User: The target is an mRNA interferase from Butyrivibrio: MVRRGEIYLADLGAGVGSEQKGERPVIIVQNNKGNKYSPTVSVVPITTKIHKSAGMPTHVLLGKIAGLDMESACMAEQVMTIDKKRLIARIGKLPENVMSRDIAKALNIQLDLKVGKKRNGKD

The starting binder is a nanobody, numbered sequentially rather than by an antibody scheme: QVQLVESGGGSVQAGGSLRLSCAASGKTDSVALMGWFRQAPGKEREGVAALSIFLGRTYYADSVKGRFTVSLDNAKNTVYLQMNSLKPEDTALYYCAARRSFRKDGLDTDGYDYWGQGTQVTVSA

Predicted complex (target, then binder):
């Protein structure tokens, strides 16, 4: 079972145009109830072309953590839903503070979400 | 639809160093692994070193561990092979190769989809 914050190697396929493609790491950003029951998963892809991440509020620099052996960044503007069959292997897991602070902020910016009162996410 | 161009080959005396470069162009965003292979006269092509583009994991043949280092410049789509403490046994035609799949042995010749023309390395005694 996949968990929020885990990094997986995934086969994103051939893609079209500017879509992220190929076999690359992705971050699981889906809630764990969805991770348990859905055939699909929401992911954010990872790149090693970090020179393009400067000044990008939807990118999060990750460094070499969670099983990534190269300087890496995630691209929240490329958030996508994929079938779990595209997941190949677990690479590692990001710390919760990175997920709840940095990744969440980048996703809020990408999706234009209003920052408001949060409920504990056990519903 | 990936083109690979090697450079940096040449002649050197034993104990010397050379650095090979492999510039990749075309549809490189689907490449998961890049590697170096070599073939000496009368021998089969063998894997030397390879690097995972996204994970940074490296693979080395036992005969070159500690002497050769593979590295990547992501901005230039270029893979390097730094060869130190060269021996006459390292004399060979060196090929750069790339593959789309991460799931096979990184030094397995049969897994690679794209190949360069090769660059000659000659090590004198």
């Amino acid at each position: 079972m996949v968990r929020r914050g885990e990094i997986y190697l995934a086969d994103l396929g051939a893609g079209v145009g500017s879509e992220q493609k190929g076999e690359r790491p992705v971050i699981i950003v889906q809630n764990n109830k969805g991770n348990k029951y859905s055939p699909t998963v929401s992911v954010v892809p990872i790149t090693t072309k970090i020179h393009k991440s400067a000044g990008m509020p939807t990118h999060v620099l990750l460094g070499k953590i969670a099983g990534l052996d190269m300087e890496s960044a995630c691209m929240a503007e490329q958030v996508m839903t994929i079938d779990k069959k595209r997941l190949i292997a677990r690479i590692g897991k990001l710390p919760e503070n990175v997920m709840s602070r940095d990744i969440a902020k980048a996703l809020n910016i990408q999706l234009d979400l209003k920052v408001g009162k949060k409920r504990n996410g056990k519903d | 639809q990936v083109q690979l161009v090697e450079s940096g080959g040449g002649s050197v005396q034993a104990g010397g160093s050379l650095r090979l470069s492999c510039a990749a162009s075309g549809k490189t965003d689907s490449v998961a692994l890049m590697g170096w292979f070599r073939q000496a006269p009368g021998k089969e092509r063998e894997g030397v070193a390879a690097l995972s583009i996204f994970l940074g994991r490296t693979y080395y043949a036992d005969s070159v561990k500690g002497r050769f280092t593979v590295s990547l410049d992501n901005a230039k789509n270029t893979v390097y092979l730094q060869m130190n403490s060269l021996k006459p046994e390292d004399t060979a035609l060196y090929y750069c190769a790339a593959r789309r799949s991460f799931r096979k042995d990184g030094l397995d010749t049969d897994g690679y989809d794209y190949w360069g023309q090769g660059t000659q390395v000659t090590v004198s005694a």

Reply: Every structure and binding effect here is inferred by computation, not observed in an experiment.

User: If Ser52→Phe/Ile53→Ser/Leu55→Gln/Ser101→Val were made in the binder, would binding suffer?

Reply: Yes, binding is predicted to suffer. Three swaps rearrange bulk and polarity in CDR2, and the fourth puts a branched hydrophobic residue in CDR3. Neither design settles into a reliable pose, so contacts cannot explain the loss. The starting design remains the current lead.

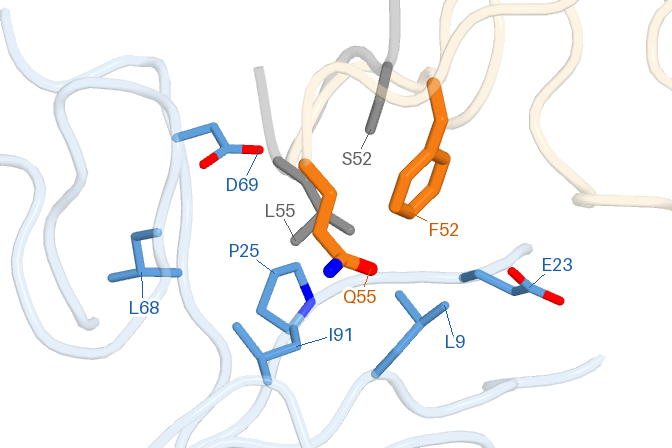
Leu55→Gln/Ser52→Phe near target Leu9, Glu23, Pro25 and Asp69, with old side chains gray, new ones orange and target residues blue. The close-ups each come from a single predicted structure, whose polar contacts are dashed; the description keeps to bonds found in a majority of the models.

User: Is the Phe54→Leu/Gly56→Ser/Arg57→Lys/Ser101→Leu variant going to bind worse?

Reply: Yes, worse, by prediction. CDR2 gives up an aromatic ring and a flexible glycine while keeping its positive charge, and CDR3 becomes greasier. The binder's placement stays uncertain, and no single swap can be blamed.

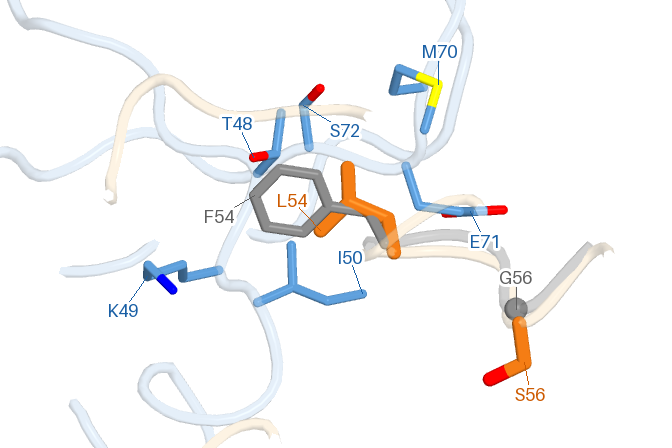
Phe54→Leu/Gly56→Ser near target Thr48, Lys49 and Met70, with the old binder overlaid on the new pose.

User: If Phe54→Tyr/Gly56→Ser/Ser101→Arg/Lys104→Arg went in, would the complex be more or less stable?

Reply: Less stable, as modelled. This adds hydroxyls to CDR2 and positive charge to CDR3, again with no trustworthy interface to interpret. The starting design stays.

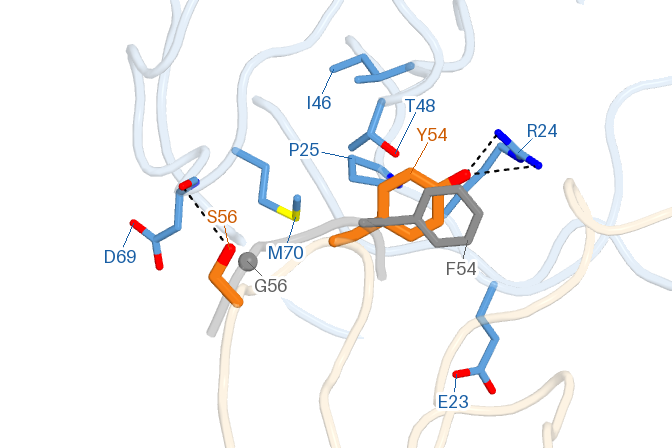
Phe54→Tyr/Gly56→Ser beside target Glu23, Arg24, Pro25 and Met70.

User: Should Lys27→Asp be considered a gain-of-binding variant?

Reply: Yes, it is predicted to gain binding. The binder now takes a well-defined pose, with Asp27 in CDR1 forming a salt bridge to target Lys21. The old lysine would presumably have faced a like charge there, so the reversal may turn repulsion into attraction. This becomes the current lead.

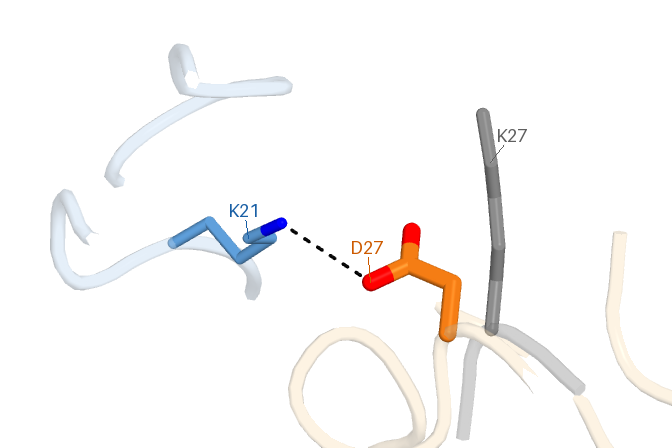
Lys27→Asp beside target Lys21.

User: Would the binder bind better or worse after Ile53→Leu?

Reply: Neither, predicted binding is similar. In CDR2, Ile53 only grazes target Thr48 and Met70, whereas leucine makes a backbone hydrogen bond to Thr48. However, binder Leu55 loses its main-chain bond with target Asp69, so the changes may cancel. The swap is not kept.

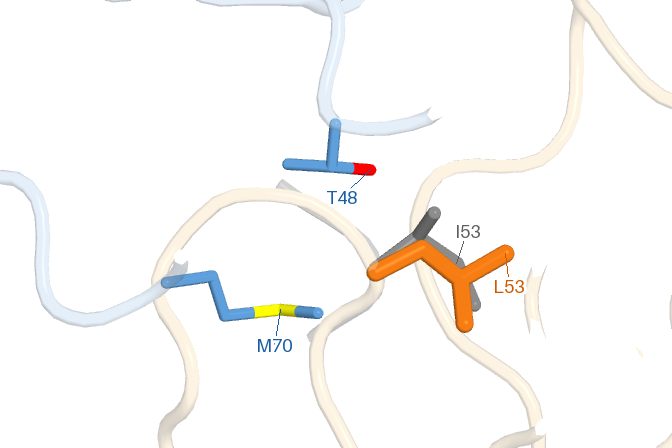
Ile53→Leu with target Thr48 and Met70.

User: Is Asp29→Arg/Leu55→Ser/Gly56→Ile/Ser101→Ala predicted to improve on the current lead?

Reply: No, it is predicted to be a large step backward, and the pose becomes uncertain. In the lead, Asp29 in CDR1 makes a backbone hydrogen bond to target Arg24 and a salt bridge with target Lys49. Binder Leu55 bonds to target Asp69 and rests against target Ile91, while binder Gly56 and Ser101 make only glancing contact. Arginine among positive target residues and the loss of leucine's packing are both plausible causes, but this round cannot separate them.

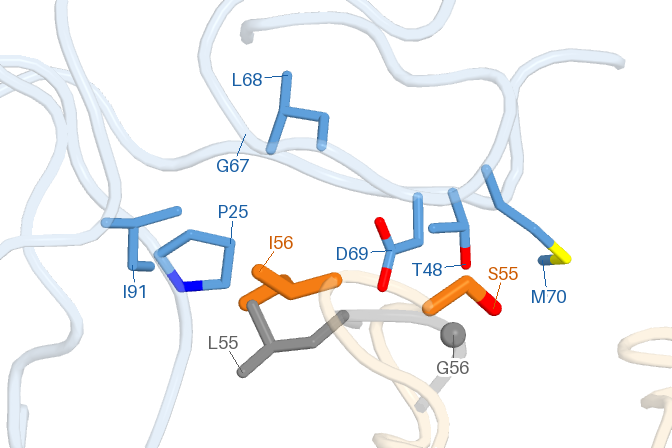
Leu55→Ser/Gly56→Ile near target Asp69, Met70 and Ile91.

User: If Ile53→Leu/Arg100→Phe/Ser101→Thr/Asp110→Ser were made, would binding suffer?

Reply: No, predicted binding actually improves. In CDR3, Arg100 and Ser101 only brush target Glu23; now Phe100 pairs with it backbone to backbone, and Thr101 packs against it. Binder Leu53 bonds to target Thr48, and binder position 110 has no lasting contact either way. Framework Asn74 gains a hydrogen bond to target Lys49 but stops packing against Thr48. The binder also loses the Asp29 bridge to target Lys49 and the Leu55 bond to target Asp69.

Since Ile53→Leu alone is neutral, the closer CDR3 fit is a likely explanation, though no single swap can claim it. All four enter the current lead.

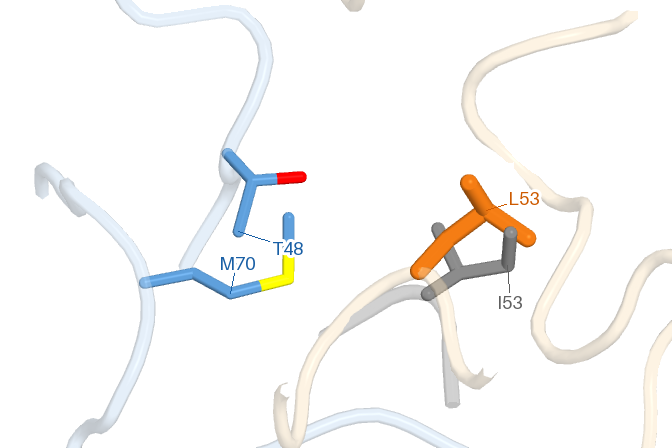
Ile53→Leu, one of this round's swaps, beside target Thr48 and Met70.

User: Is the Ala32→Gly variant going to bind worse?

Reply: Yes, it is expected to bind worse. Ala32 in CDR1 lightly touches target Glu23, and glycine keeps no stable contact. Removing the methyl group may also loosen the loop, so alanine stays.

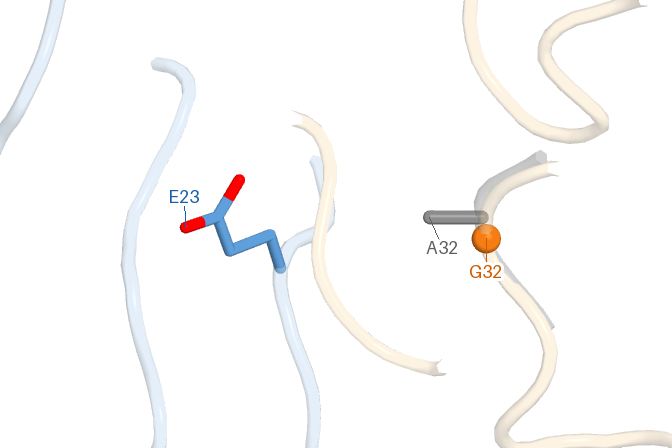
Ala32→Gly near target Glu23.

User: With Ser52→Thr, would the complex be more or less stable?

Reply: Less stable, by prediction. Ser52 in CDR2 just reaches target Met70, and threonine loses that touch, although binder Asp29 gains packing against target Lys49. These small shifts hardly explain the result; the branched side chain may suit the loop poorly. Serine stays.

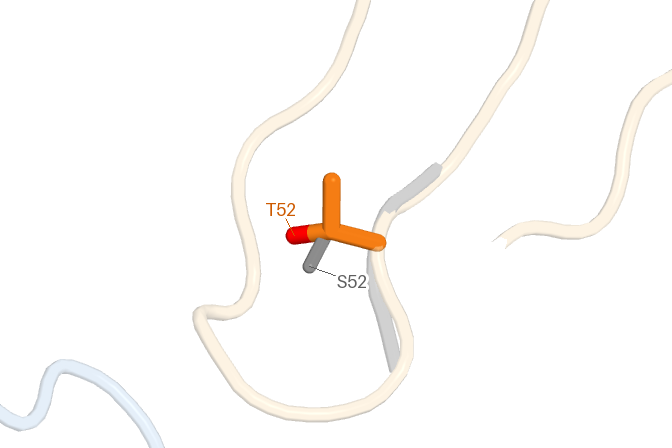
Ser52→Thr, with no target residue near enough to draw.

User: Should Ser30→Trp count as a gain-of-binding variant?

Reply: No, it loses a great deal of predicted binding. Ser30 in CDR1 sits against target Lys21, the partner of binder Asp27. With tryptophan there is no dependable pose, which suggests that its large ring does not fit this spot.

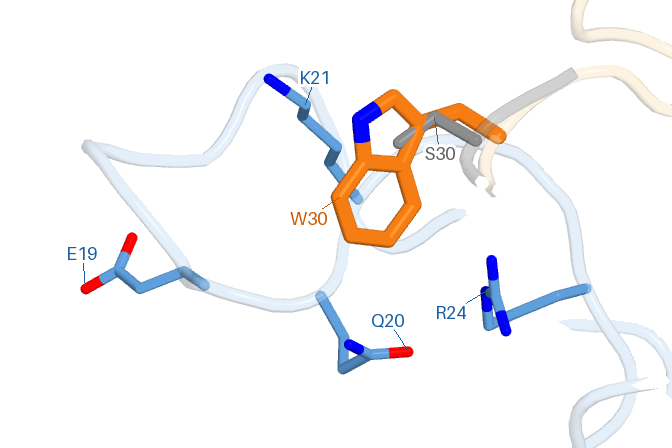
Ser30→Trp among target Glu19, Gln20, Lys21 and Arg24.

User: Would binding be better or worse after Thr28→Glu/Leu53→Ile/Thr101→Ile/Phe102→Arg?

Reply: Worse, the predictions say. Glu28 in CDR1 only skims target Lys49 and Lys52. Binder Ile53 and Asn74 each lose a hydrogen bond to target Thr48, and binder Ile101 meets target Glu23 more loosely than threonine does. Arg102 in CDR3 gains a salt bridge with that glutamate but gives up packing against target Leu9. The new charge pair apparently cannot offset the losses, and the lead stands.

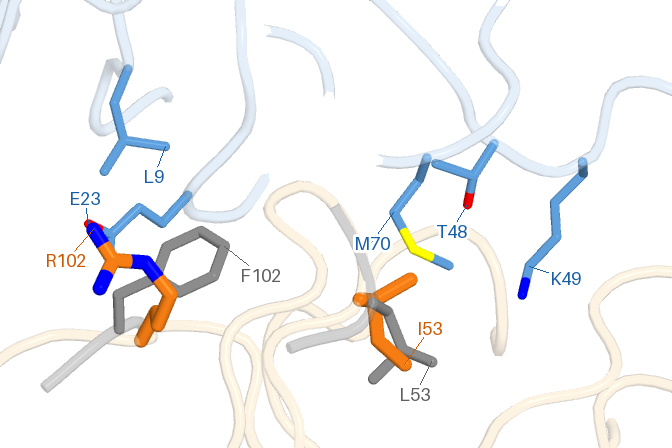
Phe102→Arg/Leu53→Ile with target Leu9, Glu23, Thr48 and Met70.

User: Is Asp27→Lys/Phe54→Tyr/Phe100→Arg/Thr101→Ser an improvement on the current lead?

Reply: No, it is a major predicted setback, with no reliable pose. The swaps alter the binder's salt-bridge partner for target Lys21, its ring against target Arg24 and Pro25, and two residues that hold target Glu23. The earlier single swap at binder position 27 makes lysine a strong suspect, but the others may contribute.

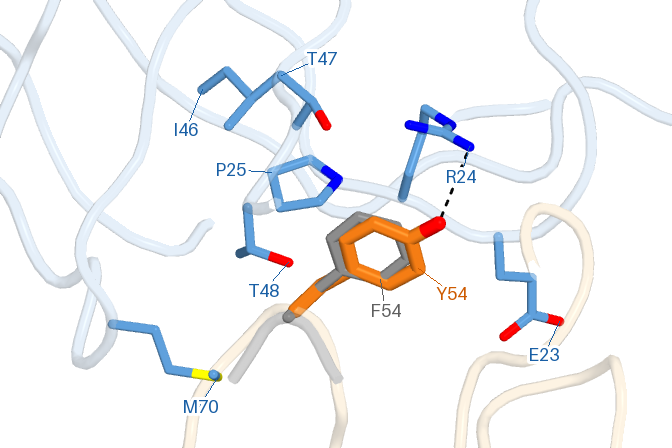
Phe54→Tyr near target Glu23, Arg24, Pro25 and Thr48.

User: If Phe102→Ile were made, would binding suffer?

Reply: No, it is expected to improve. Ile102 in CDR3 keeps the packing against target Leu9 and the backbone hydrogen bond to target Glu23, but no longer packs against that glutamate as the ring did. A smaller hydrophobic side chain may serve the leucine without crowding the charged residue. This becomes the current lead.

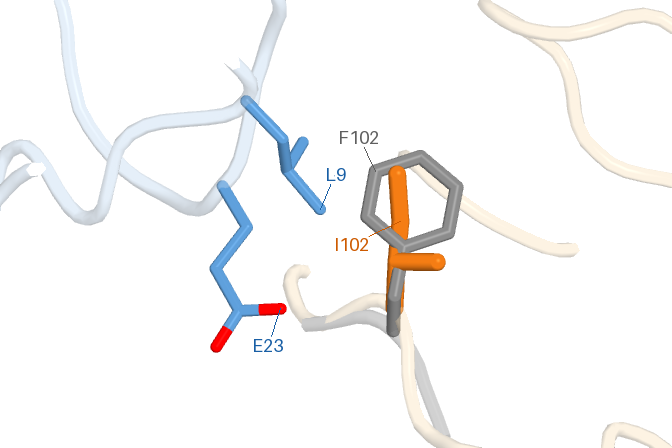
Phe102→Ile with target Leu9 and Glu23.

User: Is the Phe100→Arg variant going to bind worse?

Reply: Yes, far worse, as computed. The main-chain bond from this CDR3 position to target Glu23 disappears, leaving faint contacts with target Asp11, Gly13, Gly22 and Glu23. Binder Asp29 shifts its salt bridge from target Lys52 to Lys49, and that lysine gains a bond from binder Thr28 while losing one from Asn74. Arginine has the same backbone atoms, so phenylalanine probably helps by positioning the loop. It stays.

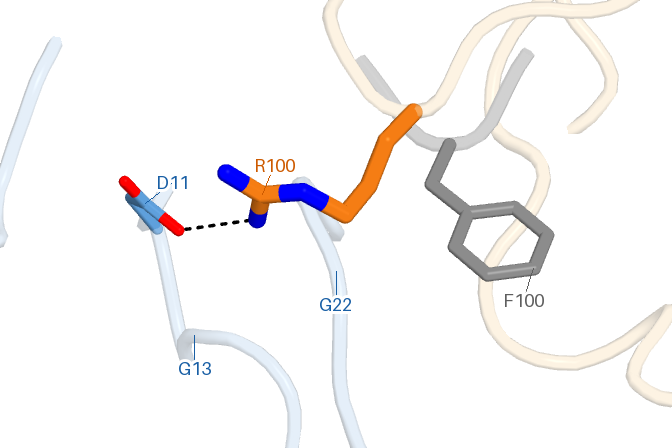
Phe100→Arg near target Asp11, Gly13 and Gly22.

User: If Ser30→Ala/Leu53→Gln/Leu55→Ile/Thr101→Asn went in, would the complex be more or less stable?

Reply: Much less stable, as modelled. Locally, little is lost: binder Ala30 and Asn101 still pack against target Lys21 and Glu23 respectively, binder Gln53 bonds to and packs against target Thr48, and position 55 stays loosely engaged. Elsewhere, binder Asp29 trades target Lys52 for Arg24 and Thr47. In the framework, Asn74 loses its bond to the target Thr48 backbone and Ala75 leaves target His51. That weakened framework contact may matter, but it cannot be traced to one swap.

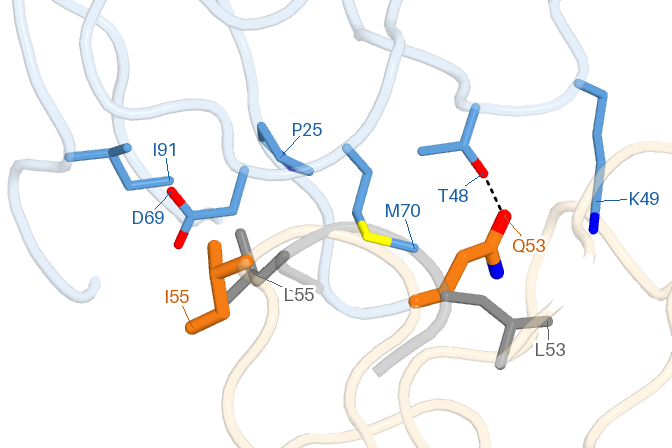
Leu53→Gln/Leu55→Ile near target Thr48, Asp69, Met70 and Ile91.

User: Should Leu53→Pro be considered a gain-of-binding variant?

Reply: No, it is predicted to lose binding. Proline keeps the backbone hydrogen bond to target Thr48, but binder Asn74 loses a bond to that same residue. The rigid ring may reshape CDR2 enough to disturb the nearby framework. Leucine stays.

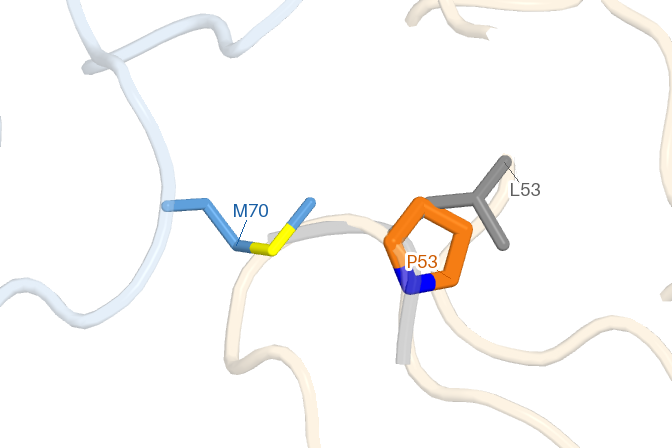
Leu53→Pro beside target Met70.

User: Would the binder bind better or worse after Phe54→Trp?

Reply: Worse, apparently, going by the prediction. Tryptophan keeps this CDR2 position against target Arg24 and Pro25, reaches target Thr47 and Thr48, and bonds to the target Glu23 backbone. Yet binder Asp29 again trades target Lys52 for Arg24 and Thr47. The added contacts do not explain a loss, though the larger ring may push CDR1 into a less favorable arrangement.

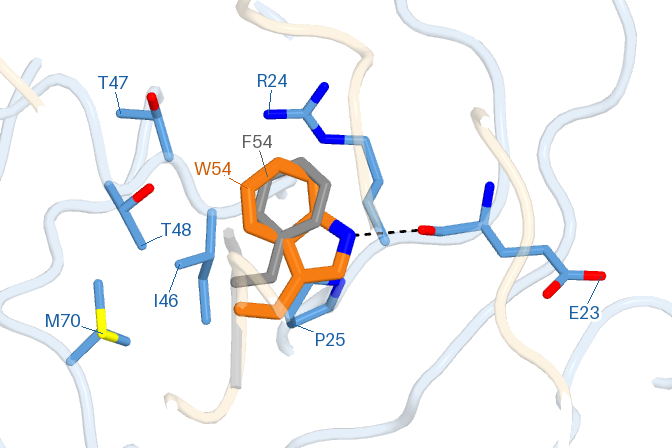
Phe54→Trp among target Glu23, Arg24, Pro25, Thr47 and Thr48.

User: Is Asp27→Tyr predicted to improve on the current lead?

Reply: No, the prediction is a step backward. Tyrosine lies against target Lys21 but cannot form the salt bridge. Binder Ser30 gains hydrogen bonds to target Lys21 and Arg24, and binder Phe100 also meets the lysine, yet these seem not to replace the charge pair.

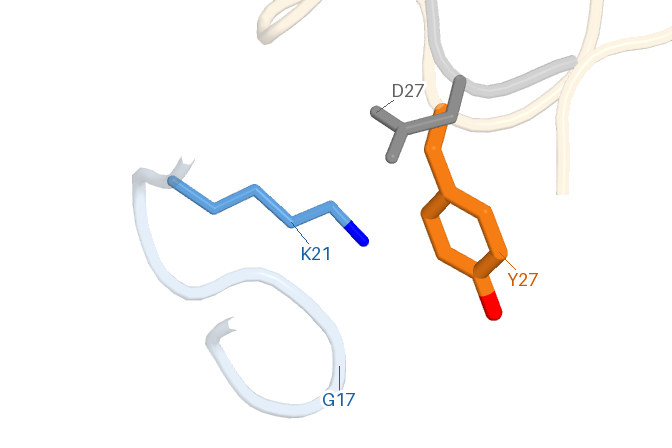
Asp27→Tyr near target Gly17 and Lys21.

User: Which design comes out best overall?

Reply: The one carrying Lys27→Asp/Ile53→Leu/Arg100→Phe/Ser101→Thr/Phe102→Ile/Asp110→Ser, which has a confidently modelled interface and is predicted to bind far better than the start: QVQLVESGGGSVQAGGSLRLSCAASGDTDSVALMGWFRQAPGKEREGVAALSLFLGRTYYADSVKGRFTVSLDNAKNTVYLQMNSLKPEDTALYYCAARFTIRKDGLDTSGYDYWGQGTQVTVSA

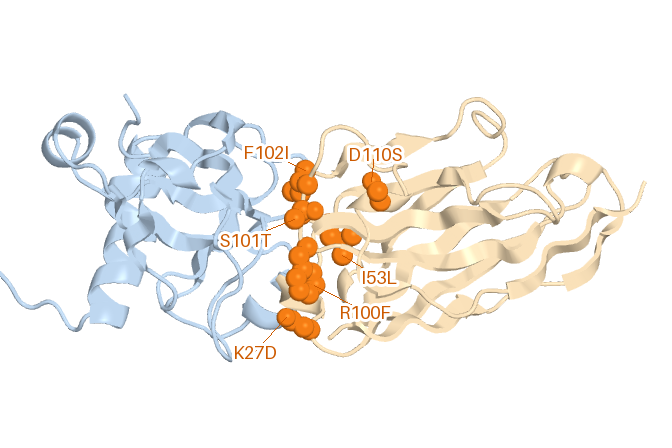
The whole final complex, with the target pale blue, the binder pale orange and side chains changed from the start as orange spheres.

User: What does this target want from a binder?

Reply: The predictions favor an acidic CDR1 facing the target's lysines: Asp27 for target Lys21 and, less directly tested, Asp29 for target Lys52. Nearby, they favor a small residue at binder position 30 and alanine over glycine at 32.

In CDR3, they favor Phe100 and Thr101 along target Glu23, and a compact hydrophobic Ile102 against target Leu9. In CDR2, they favor Ser52 and a Phe54 ring against target Arg24 and Pro25. Binder Leu53 bonds to target Thr48, though by itself it only matches isoleucine. Framework Asn74, Ala75 and Asn77, never varied, complete the modelled interface at target Thr48, Lys49 and His51.

The predictions disfavor lysine or tyrosine at binder position 27, arginine at 100, tryptophan at 30 or 54, threonine at 52 and proline at 53. Matched charges and well-placed backbone appear to count for more here than extra contacts from a bigger side chain.